# Tuning a minibinder against a DUF4188 protein

The target, a DUF4188 domain-containing protein from Bacilli, was modelled with this sequence: MNQGRYTVLPNESVTVFLIGLHINKWYKVHHWLPVLLAMPPMLSELSKDKSLGCLSYEMLFKYRGVMIVQYWETNEKLLSYAKMPVHLKAWRKFSKKLKHNEAVGFYHETYNVDSHQYENIYINMPDFGLGKALGNEPVSKATHTAKQRLKKHT

The starting design was a 63-residue minibinder: MTFEEFLEEIKEILGEYFDPDDVEEKLEALSDSAPSIDDENMPSFMPELFFTFFELYFEKKNS

This is the structural model for those sequences.
């Protein structure tokens, strides 16, 4: 736990990638469970090689599914990972399980965020989210307000 | 669907991916409270159940 107030100086761009599953028909266990069980291997693959460009991720376990928030160095690295043969093989198996399967939904969203287009605050938090991805520092007089945190800091 | 029916389907499928003894142990700990399951309600343990699926995968490296 980092005691006190912390922030990430927004000097770098970052790509935020949300990906997840939603259970539409929870009683159709044989239709949604195998889809959900395909996620841990794909996440493990990503975690083994930091050079792929995924800086960190956060997992959310929900009543009707799972969502993973990933922080990537660049959109280009995310797209390059999506094209890797090992990933494409896993994706094809996953897509087959989704085909004609209304018991479970799949989604992702990508946000390319330029430097100084984001701000953040962490109070008595462990390393989390963007702070885990890019490194954070104690709030100072120069970073006290949200408006100040958006400005360039040299 | 009854809670027992739901759990049996979960166990059956998980047993194809993981050691059945590990599955039983994890689900037994999770299912100590057994709420009614019907079309209008999701069990309150669903997020913990999803976490357990990931836990089973990442823990099997121990040997």
């Amino acid at each position: 736990m980092n005691q006190g107030r912390y922030t990430v100086l927004p000097n770098e761009s970052v790509t935020v990638f949300l990906i997840g599953l939603h259970i539409n028909k929870w009683y159709k266990v044989h239709h949604w469970l195998p889809v959900l069980l395909a996620m841990p291997p794909m996440l493990s693959e990503l975690s083994k090689d930091k050079s792929l460009g995924c800086l960190s991720y956060e997992m959310l376990f929900k009543y009707r599914g799972v969502m993973i928030v990933q922080y990537w160095e660049t959109n280009e690295k995310l797209l390059s990972y999506a094209k890797m043969p090992v990933h494409l093989k896993a994706w094809r198996k996953f897509s087959k399980k989704l085909k004609h399967n209304e018991a479970v939904g799949f989604y992702h969203e990508t946000y390319n965020v330029d430097s100084h287009q984001y701000e953040n605050i962490y109070i008595n938090m462990p390393d989390f989210g963007l702070g885990k991805a890019l490194g954070n520092e104690p709030v100072s007089k120069a970073t006290h307000t949200a408006k100040q945190r958006l400005k360039k800091h040299t | 669907m009854t809670f027992e029916e739901f759990l049996e389907e979960i166990k059956e499928i998980l047993g194809e991916y993981f050691d059945p003894d590990d599955v039983e142990e994890k689900l037994e700990a999770l299912s100590d409270s057994a709420p009614s399951i019907d079309d209008e309600n999701m069990p309150s343990f669903m997020p913990e159940l999803f976490f357990t699926f990931f836990e089973l995968y990442f823990e099997k490296k121990n040997s």

The site on the target was largely hydrophobic. It combined a helical stretch from Val29 to Ser44, strand residues such as Met59, Phe61 and Val66, and the loop aromatics Trp26, Tyr27 and Tyr63. The binder's first helix lay against target Val29, His30, Leu33 and Leu37, while its third helix spanned the helical stretch and the strands.

All structures and changes in binding described here came from prediction, with no laboratory measurement. Each step was compared with the baseline, the best design up to that point.

## The start of the third helix and the first helix

Step 1 put glutamine in place of binder Pro43, which only grazed target Tyr63. The substitution was predicted to stabilize the complex, and the variant became the baseline. Gln43 packed against Tyr63, and binder Tyr57 gained a contact with target Ser44. Glutamine may have reached the ring more easily than proline, or suited the helical backbone better.

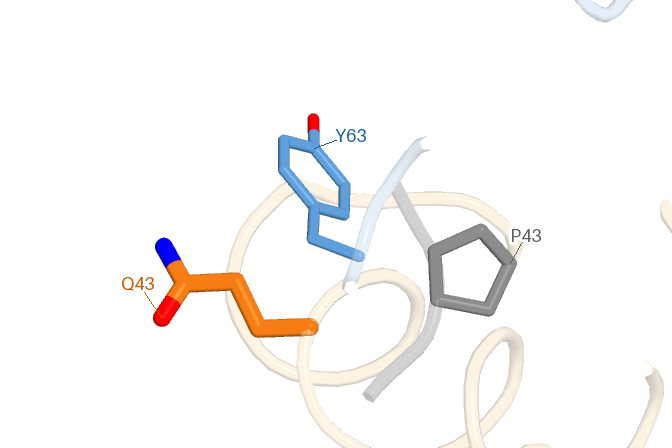
Glutamine in place of binder Pro43 beside target Tyr63, with the old binder laid onto the new pose (old side chain gray, new one orange, target residues blue). Here and below, any dashes link polar atoms that lie close in one sampled model; the text counts only contacts that most of the models share.

Step 2 introduced aspartate in place of binder Glu9 and valine in place of Ile13. Both old residues touched target Val29 and His30, and Ile13 also met Leu33. In silico, the pair raised affinity, and both were carried forward. Asp9 kept the same partners, Val13 exchanged Val29 for target Pro34, and binder Glu12 formed a hydrogen bond to His30. The shorter side chains may have let the helix settle more comfortably, although neither was tested alone.

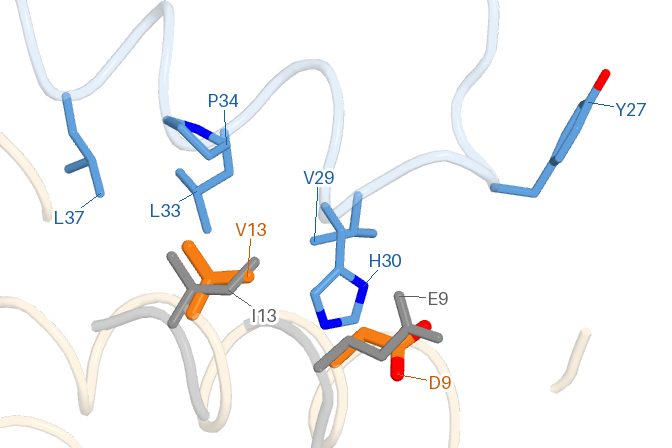
Aspartate and valine in place of binder Glu9 and Ile13, with target Val29, His30, Leu33 and Pro34.

## Along the face of the third helix

Step 3 placed methionine at both Phe54 and Phe58 of the binder. Phe54 lay among target Pro40, Leu43, Met59, Phe61 and Val66, whereas Phe58 touched Ser44. With these substitutions applied, predicted binding went down. Met54 retained only Phe61, Met58 had no steady partner, and binder Pro47 and Phe50 also lost contacts. New polar links, including a salt bridge from binder Asp39 to target Arg64, apparently could not replace the packing of the rings.

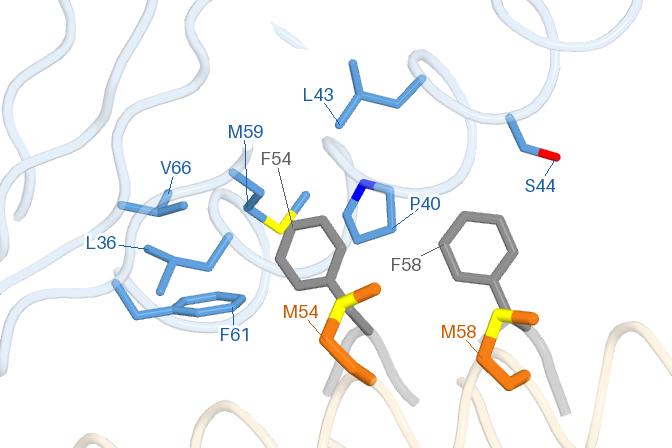
Methionine in place of binder Phe54 and Phe58, with target Pro40, Leu43, Ser44, Met59, Phe61 and Val66.

Step 4 tried isoleucine in place of binder Gln43, the neighbour of target Tyr63. In modelled binding, the variant was essentially unchanged, and glutamine stayed. Ile43 packed on the same ring, suggesting that the earlier gain had not depended on glutamine's amide group.

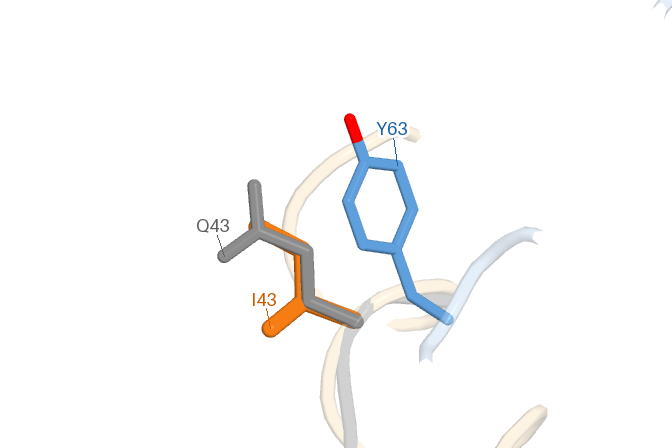
Isoleucine in place of binder Gln43, beside target Tyr63.

Step 5 combined lysine in place of binder Phe51, which touched target Phe61, with alanine in place of binder Lys61, which touched target Ser44 and lay near the like charge of Lys48. Predicted binding was flat against the baseline, and neither was kept. Lys51 still packed on Phe61, plausibly through its hydrocarbon stem, while Ala61 made no steady contact. Either both substitutions were tolerated or their effects cancelled.

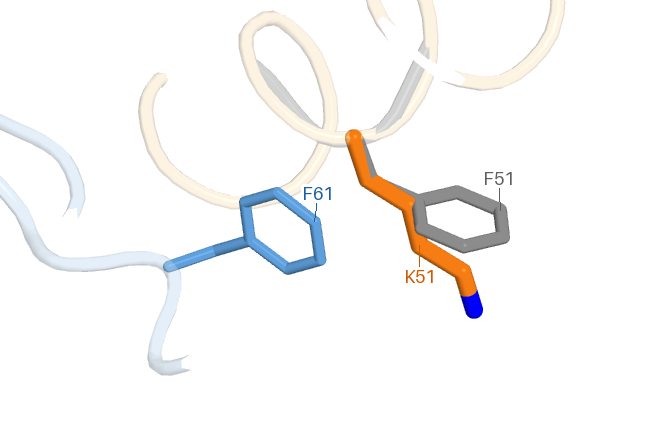
Lysine in place of binder Phe51, beside target Phe61.

Step 6 put tyrosine in place of binder Phe54 and tryptophan in place of Phe58. The first had filled the hollow between target Pro40 and the strands, and the second had rested on Ser44. The computed outcome was a severely destabilized complex. No reliable pose emerged, so the new contacts were unknown. A buried hydroxyl or an oversized indole could each have disturbed the fit.

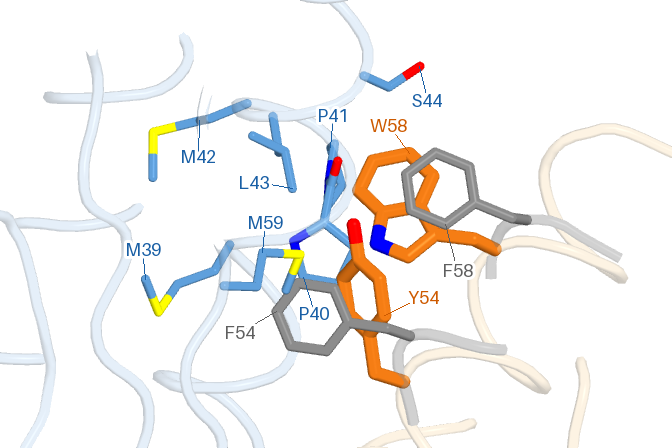
Tyrosine and tryptophan in place of binder Phe54 and Phe58, laid onto the baseline pose near target Pro40, Leu43, Ser44 and Met59.

Step 7 introduced tryptophan in place of binder Tyr17, which packed on target Leu37, and glutamine in place of Phe54 in its hydrophobic hollow. In silico, affinity fell sharply. Trp17 kept Leu37 and added target Ala38, but Gln54 held only Phe61, and binder Pro47 and Phe50 lost partners. A polar amide in a nonpolar pocket was the likelier cause, though it was not isolated.

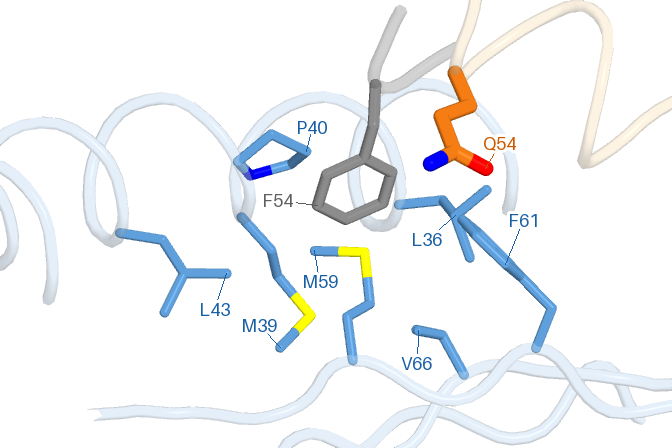
Glutamine in place of binder Phe54, with target Pro40, Leu43, Met59, Phe61 and Val66.

Step 8 placed tyrosine at binder Phe53, which lay on target Leu33, Leu36 and Leu37, and isoleucine at Phe58, beside target Ser44. With both applied, expected binding dropped steeply. The model could not place the binder with confidence. A hydroxyl may have suited the leucine surface poorly, or branched isoleucine may have fitted badly at 58.

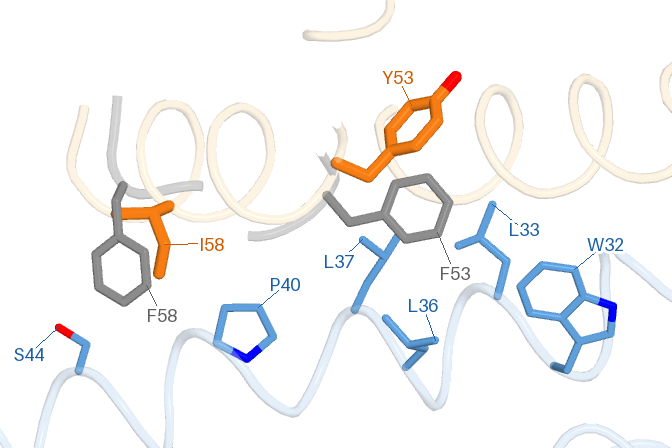
Tyrosine and isoleucine in place of binder Phe53 and Phe58, laid onto the baseline pose near target Leu33, Leu36, Leu37 and Ser44.

Step 9 paired glutamate in place of binder Phe51 with methionine in place of Phe54, two rings that shared target Phe61. The variant was predicted to be heavily impaired in binding. Its pose was too uncertain to interpret, but removing both rings and adding a charge plausibly left this nonpolar patch poorly covered.

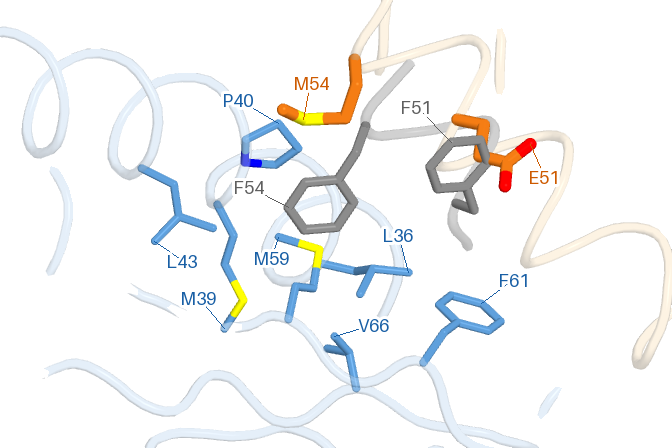
Glutamate and methionine in place of binder Phe51 and Phe54, with target Pro40, Met59, Phe61 and Val66.

Step 10 put phenylalanine in place of binder Pro47, which nestled against target Phe61, Lys62 and Tyr63, and tyrosine in place of Phe51, also on Phe61. Computed binding was far below the baseline. Both new rings touched only Phe61. Binder Phe58 gained target Pro40, but Phe50 lost target Val66, and Phe53 lost target Leu33 and Leu36. Extra bulk where compact proline had sat may have levered the helix out of position.

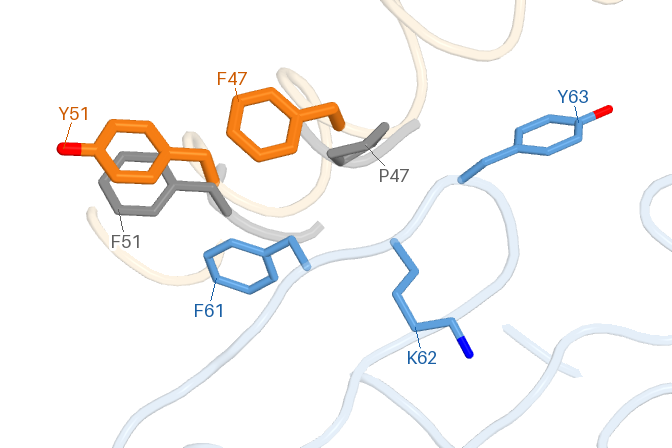
Phenylalanine and tyrosine in place of binder Pro47 and Phe51, with target Phe61, Lys62 and Tyr63.

Step 11 tried leucine in place of binder Phe50, which contacted target Ile23, Trp32, Leu36, Lys62, Gly65 and Val66. The substitution left the modelled stability of the complex about the same and was not adopted. Leu50 gave up Leu36 and Lys62 but kept the others, while binder Phe53 took over from Met46 on target Trp32. This pocket seemed to need hydrophobic filling more than an aromatic ring.

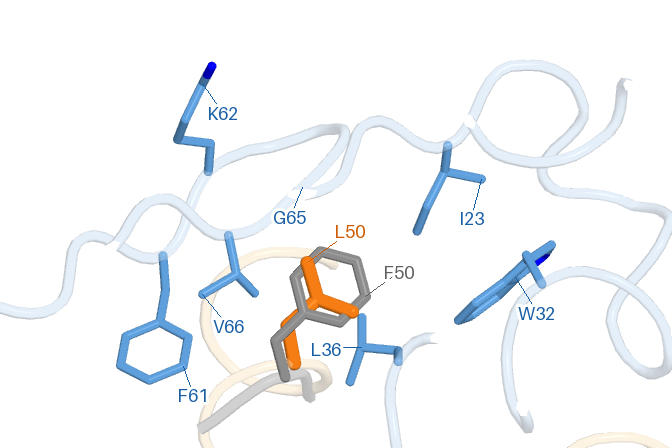
Leucine in place of binder Phe50, with target Ile23, Trp32, Leu36, Gly65 and Val66.

Step 12 tested methionine alone in place of binder Phe54, which bridged the target's helical stretch and strands. In silico, it lowered affinity greatly. Met54 kept target Met59 and Phe61 but lost Pro40, Leu43 and Val66, and binder Met46 and Pro47 shed contacts too. Binder Asp39 gained polar links to target Trp26 and Arg64, suggesting a shifted pose. A flexible chain apparently could not span the pocket as the broad ring had. The contacts did not explain why the loss exceeded that in step 3.

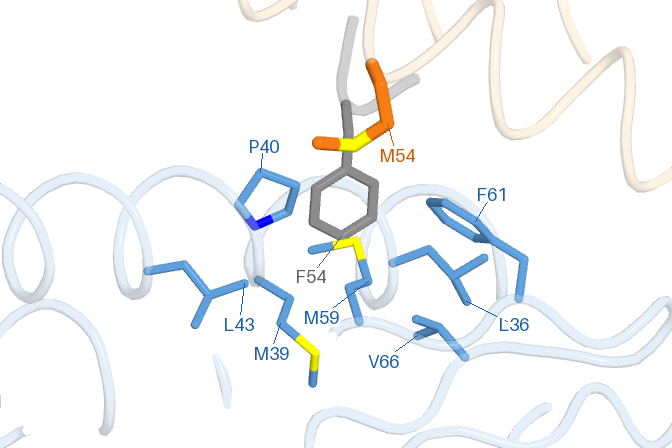
Methionine in place of binder Phe54, with target Pro40, Leu43, Met59, Phe61 and Val66.

## The rim of the interface and the adjoining pocket

Step 13 introduced phenylalanine in place of binder Met1, which touched target Tyr27, and leucine in place of Phe58, next to target Ser44. Once these were applied, predicted binding went down markedly. No dependable pose was found, and the modest original contacts did not explain the loss. Every variant lacking Phe58 had fared worse, but each also carried another substitution.

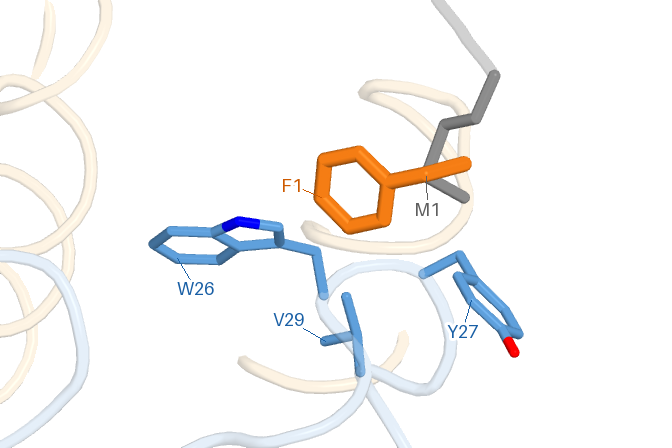
Phenylalanine and leucine in place of binder Met1 and Phe58, with the variant laid onto the baseline pose and target Trp26, Tyr27 and Val29 drawn around position 1.

Step 14 put asparagine in place of binder Tyr57, which lay across target Pro40 and Pro41. In computed binding, the variant was severely impaired. Asn57 kept Pro40 and hydrogen-bonded to the backbone of target Leu37, but Pro41 was lost, as were the contacts of binder Phe50 with target Val66 and of Phe53 with target Leu36. Aromatic rings pack well on prolines, and the hydrogen bond was probably a poor exchange.

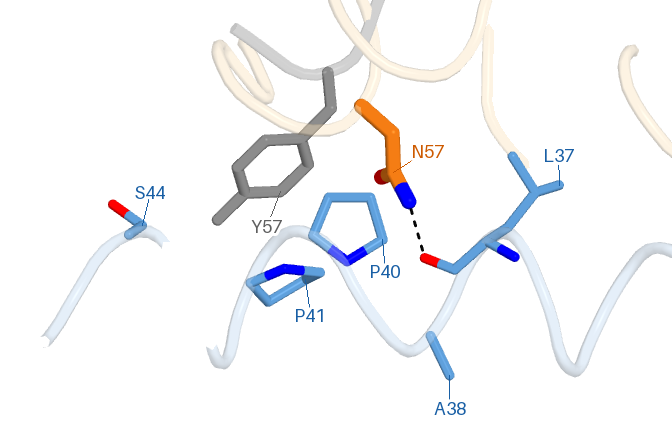
Asparagine in place of binder Tyr57, with target Leu37, Pro40 and Pro41.

Step 15 placed threonine at binder Glu12, the hydrogen-bond partner of target His30, and isoleucine at Phe54 in the hollow beside target Pro40. Predicted binding was far down on the baseline. Thr12 merely packed on His30, and Ile54 reached only target Met59 and Phe61. The resemblance to Met54 suggested another underfilled pocket, though the lost hydrogen bond may have contributed.

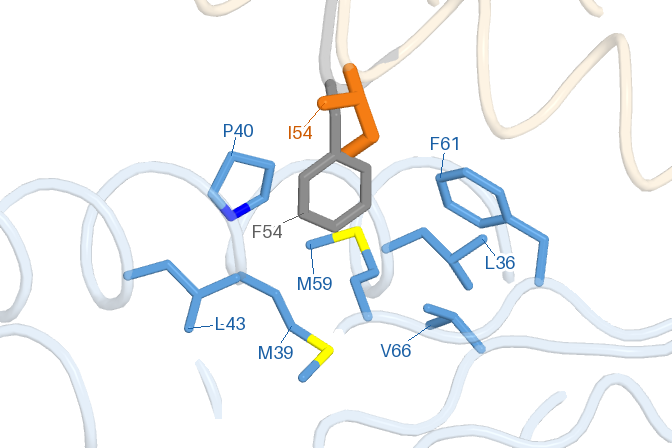
Isoleucine in place of binder Phe54, with target Pro40, Leu43, Met59, Phe61 and Val66.

Step 16 combined tyrosine in place of binder Glu12, again at target His30, with isoleucine in place of Phe51, on target Phe61. The pair was predicted to destabilize the complex. Both new residues packed on the old partners and the salt bridge from binder Asp39 to target Arg64 appeared, but the hydrogen bond to His30 was gone. Its loss was a plausible cause, inseparable here from the change at 51.

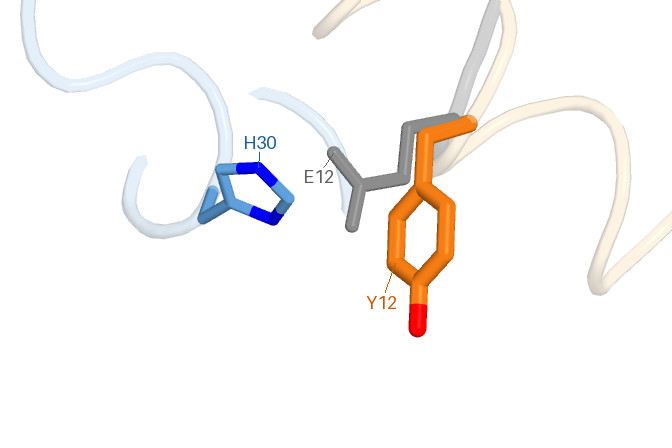
Tyrosine in place of binder Glu12, beside target His30.

Step 17 introduced leucine in place of binder Met42, which by then only brushed target Tyr63, and alanine in place of binder Lys61, near target Ser44 and Lys48. In silico, affinity rose, and this variant became the baseline. Leu42 packed on target Trp26, Ala61 removed the like-charge pairing, and binder Phe58 gained target Pro40, Leu43 and Met59. Binder Phe53 lost target Leu33 and Leu36, and Ile10 lost target Trp32. Better packing and reduced repulsion may both have helped, but neither substitution was isolated, and Ala61 had brought no net gain alongside Lys51.

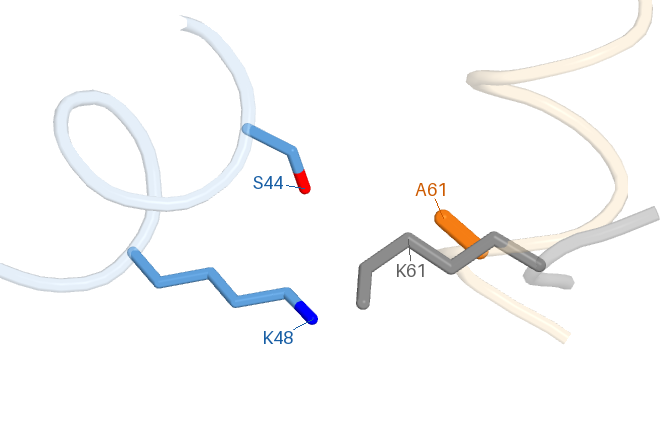
Alanine in place of binder Lys61, with target Ser44 and Lys48.

Step 18 put proline in place of binder Gln43, on target Tyr63, and methionine in place of Phe54, now surrounded by target Leu36, Met39, Pro40, Met59, Phe61 and Val66. With these applied, expected binding went down steeply. Pro43 still touched Tyr63, but Met54 kept only Met59 and Phe61, and binder Pro47 and Phe50 lost partners. The pattern echoed step 12, although the restored proline may have added to the loss.

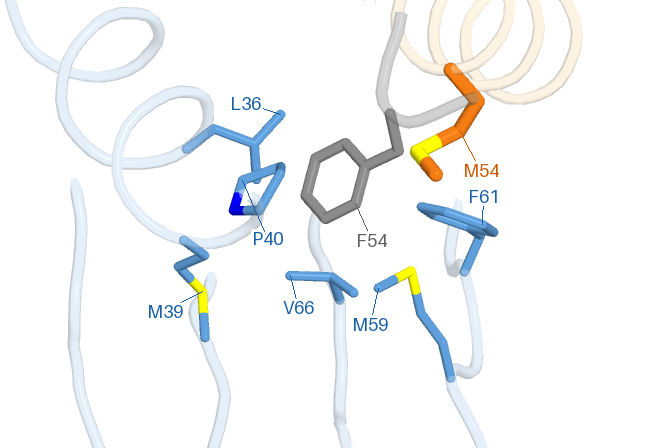
Methionine in place of binder Phe54, with target Leu36, Met39, Pro40, Met59, Phe61 and Val66.

## The interface as a whole

The best design came from step 17 and carried Asp9, Val13, Leu42, Gln43 and Ala61. It was predicted, with a confidently modelled interface, to bind far better than the starting design. Its sequence was: MTFEEFLEDIKEVLGEYFDPDDVEEKLEALSDSAPSIDDENLQSFMPELFFTFFELYFEKANS

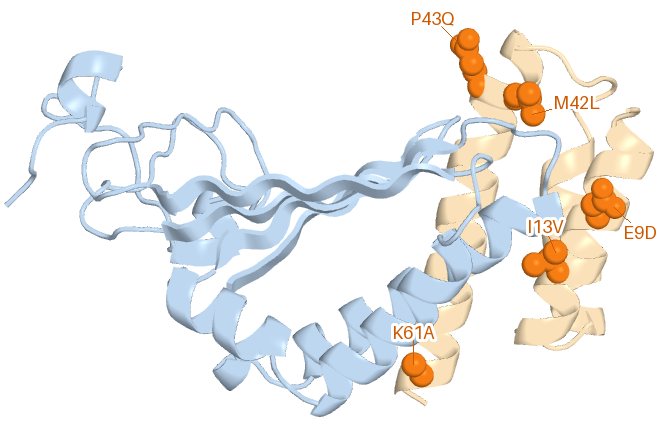
The final complex, with the target pale blue, the binder pale orange and the side chains that differ from the start as orange spheres.

The predictions favored a hydrophobic third helix anchored by binder Phe54 between the target's helical stretch and strands, with Tyr57 covering target Pro40 and Pro41. Binder position 50 accepted phenylalanine or leucine, and position 43 preferred glutamine or isoleucine to proline. Less directly, paired substitutions supported keeping compact Pro47 and aromatic Phe58. They also favored leucine at 42 against target Trp26, a small neutral residue at 61 near target Lys48, and short side chains at 9 and 13, with binder Glu12 bonding to target His30.

The changes to avoid, by these predictions, were replacing the ring at binder position 54, putting a small polar residue at 57, and probably adding bulk at 47. New hydrogen bonds and salt bridges did not make up for lost hydrophobic packing.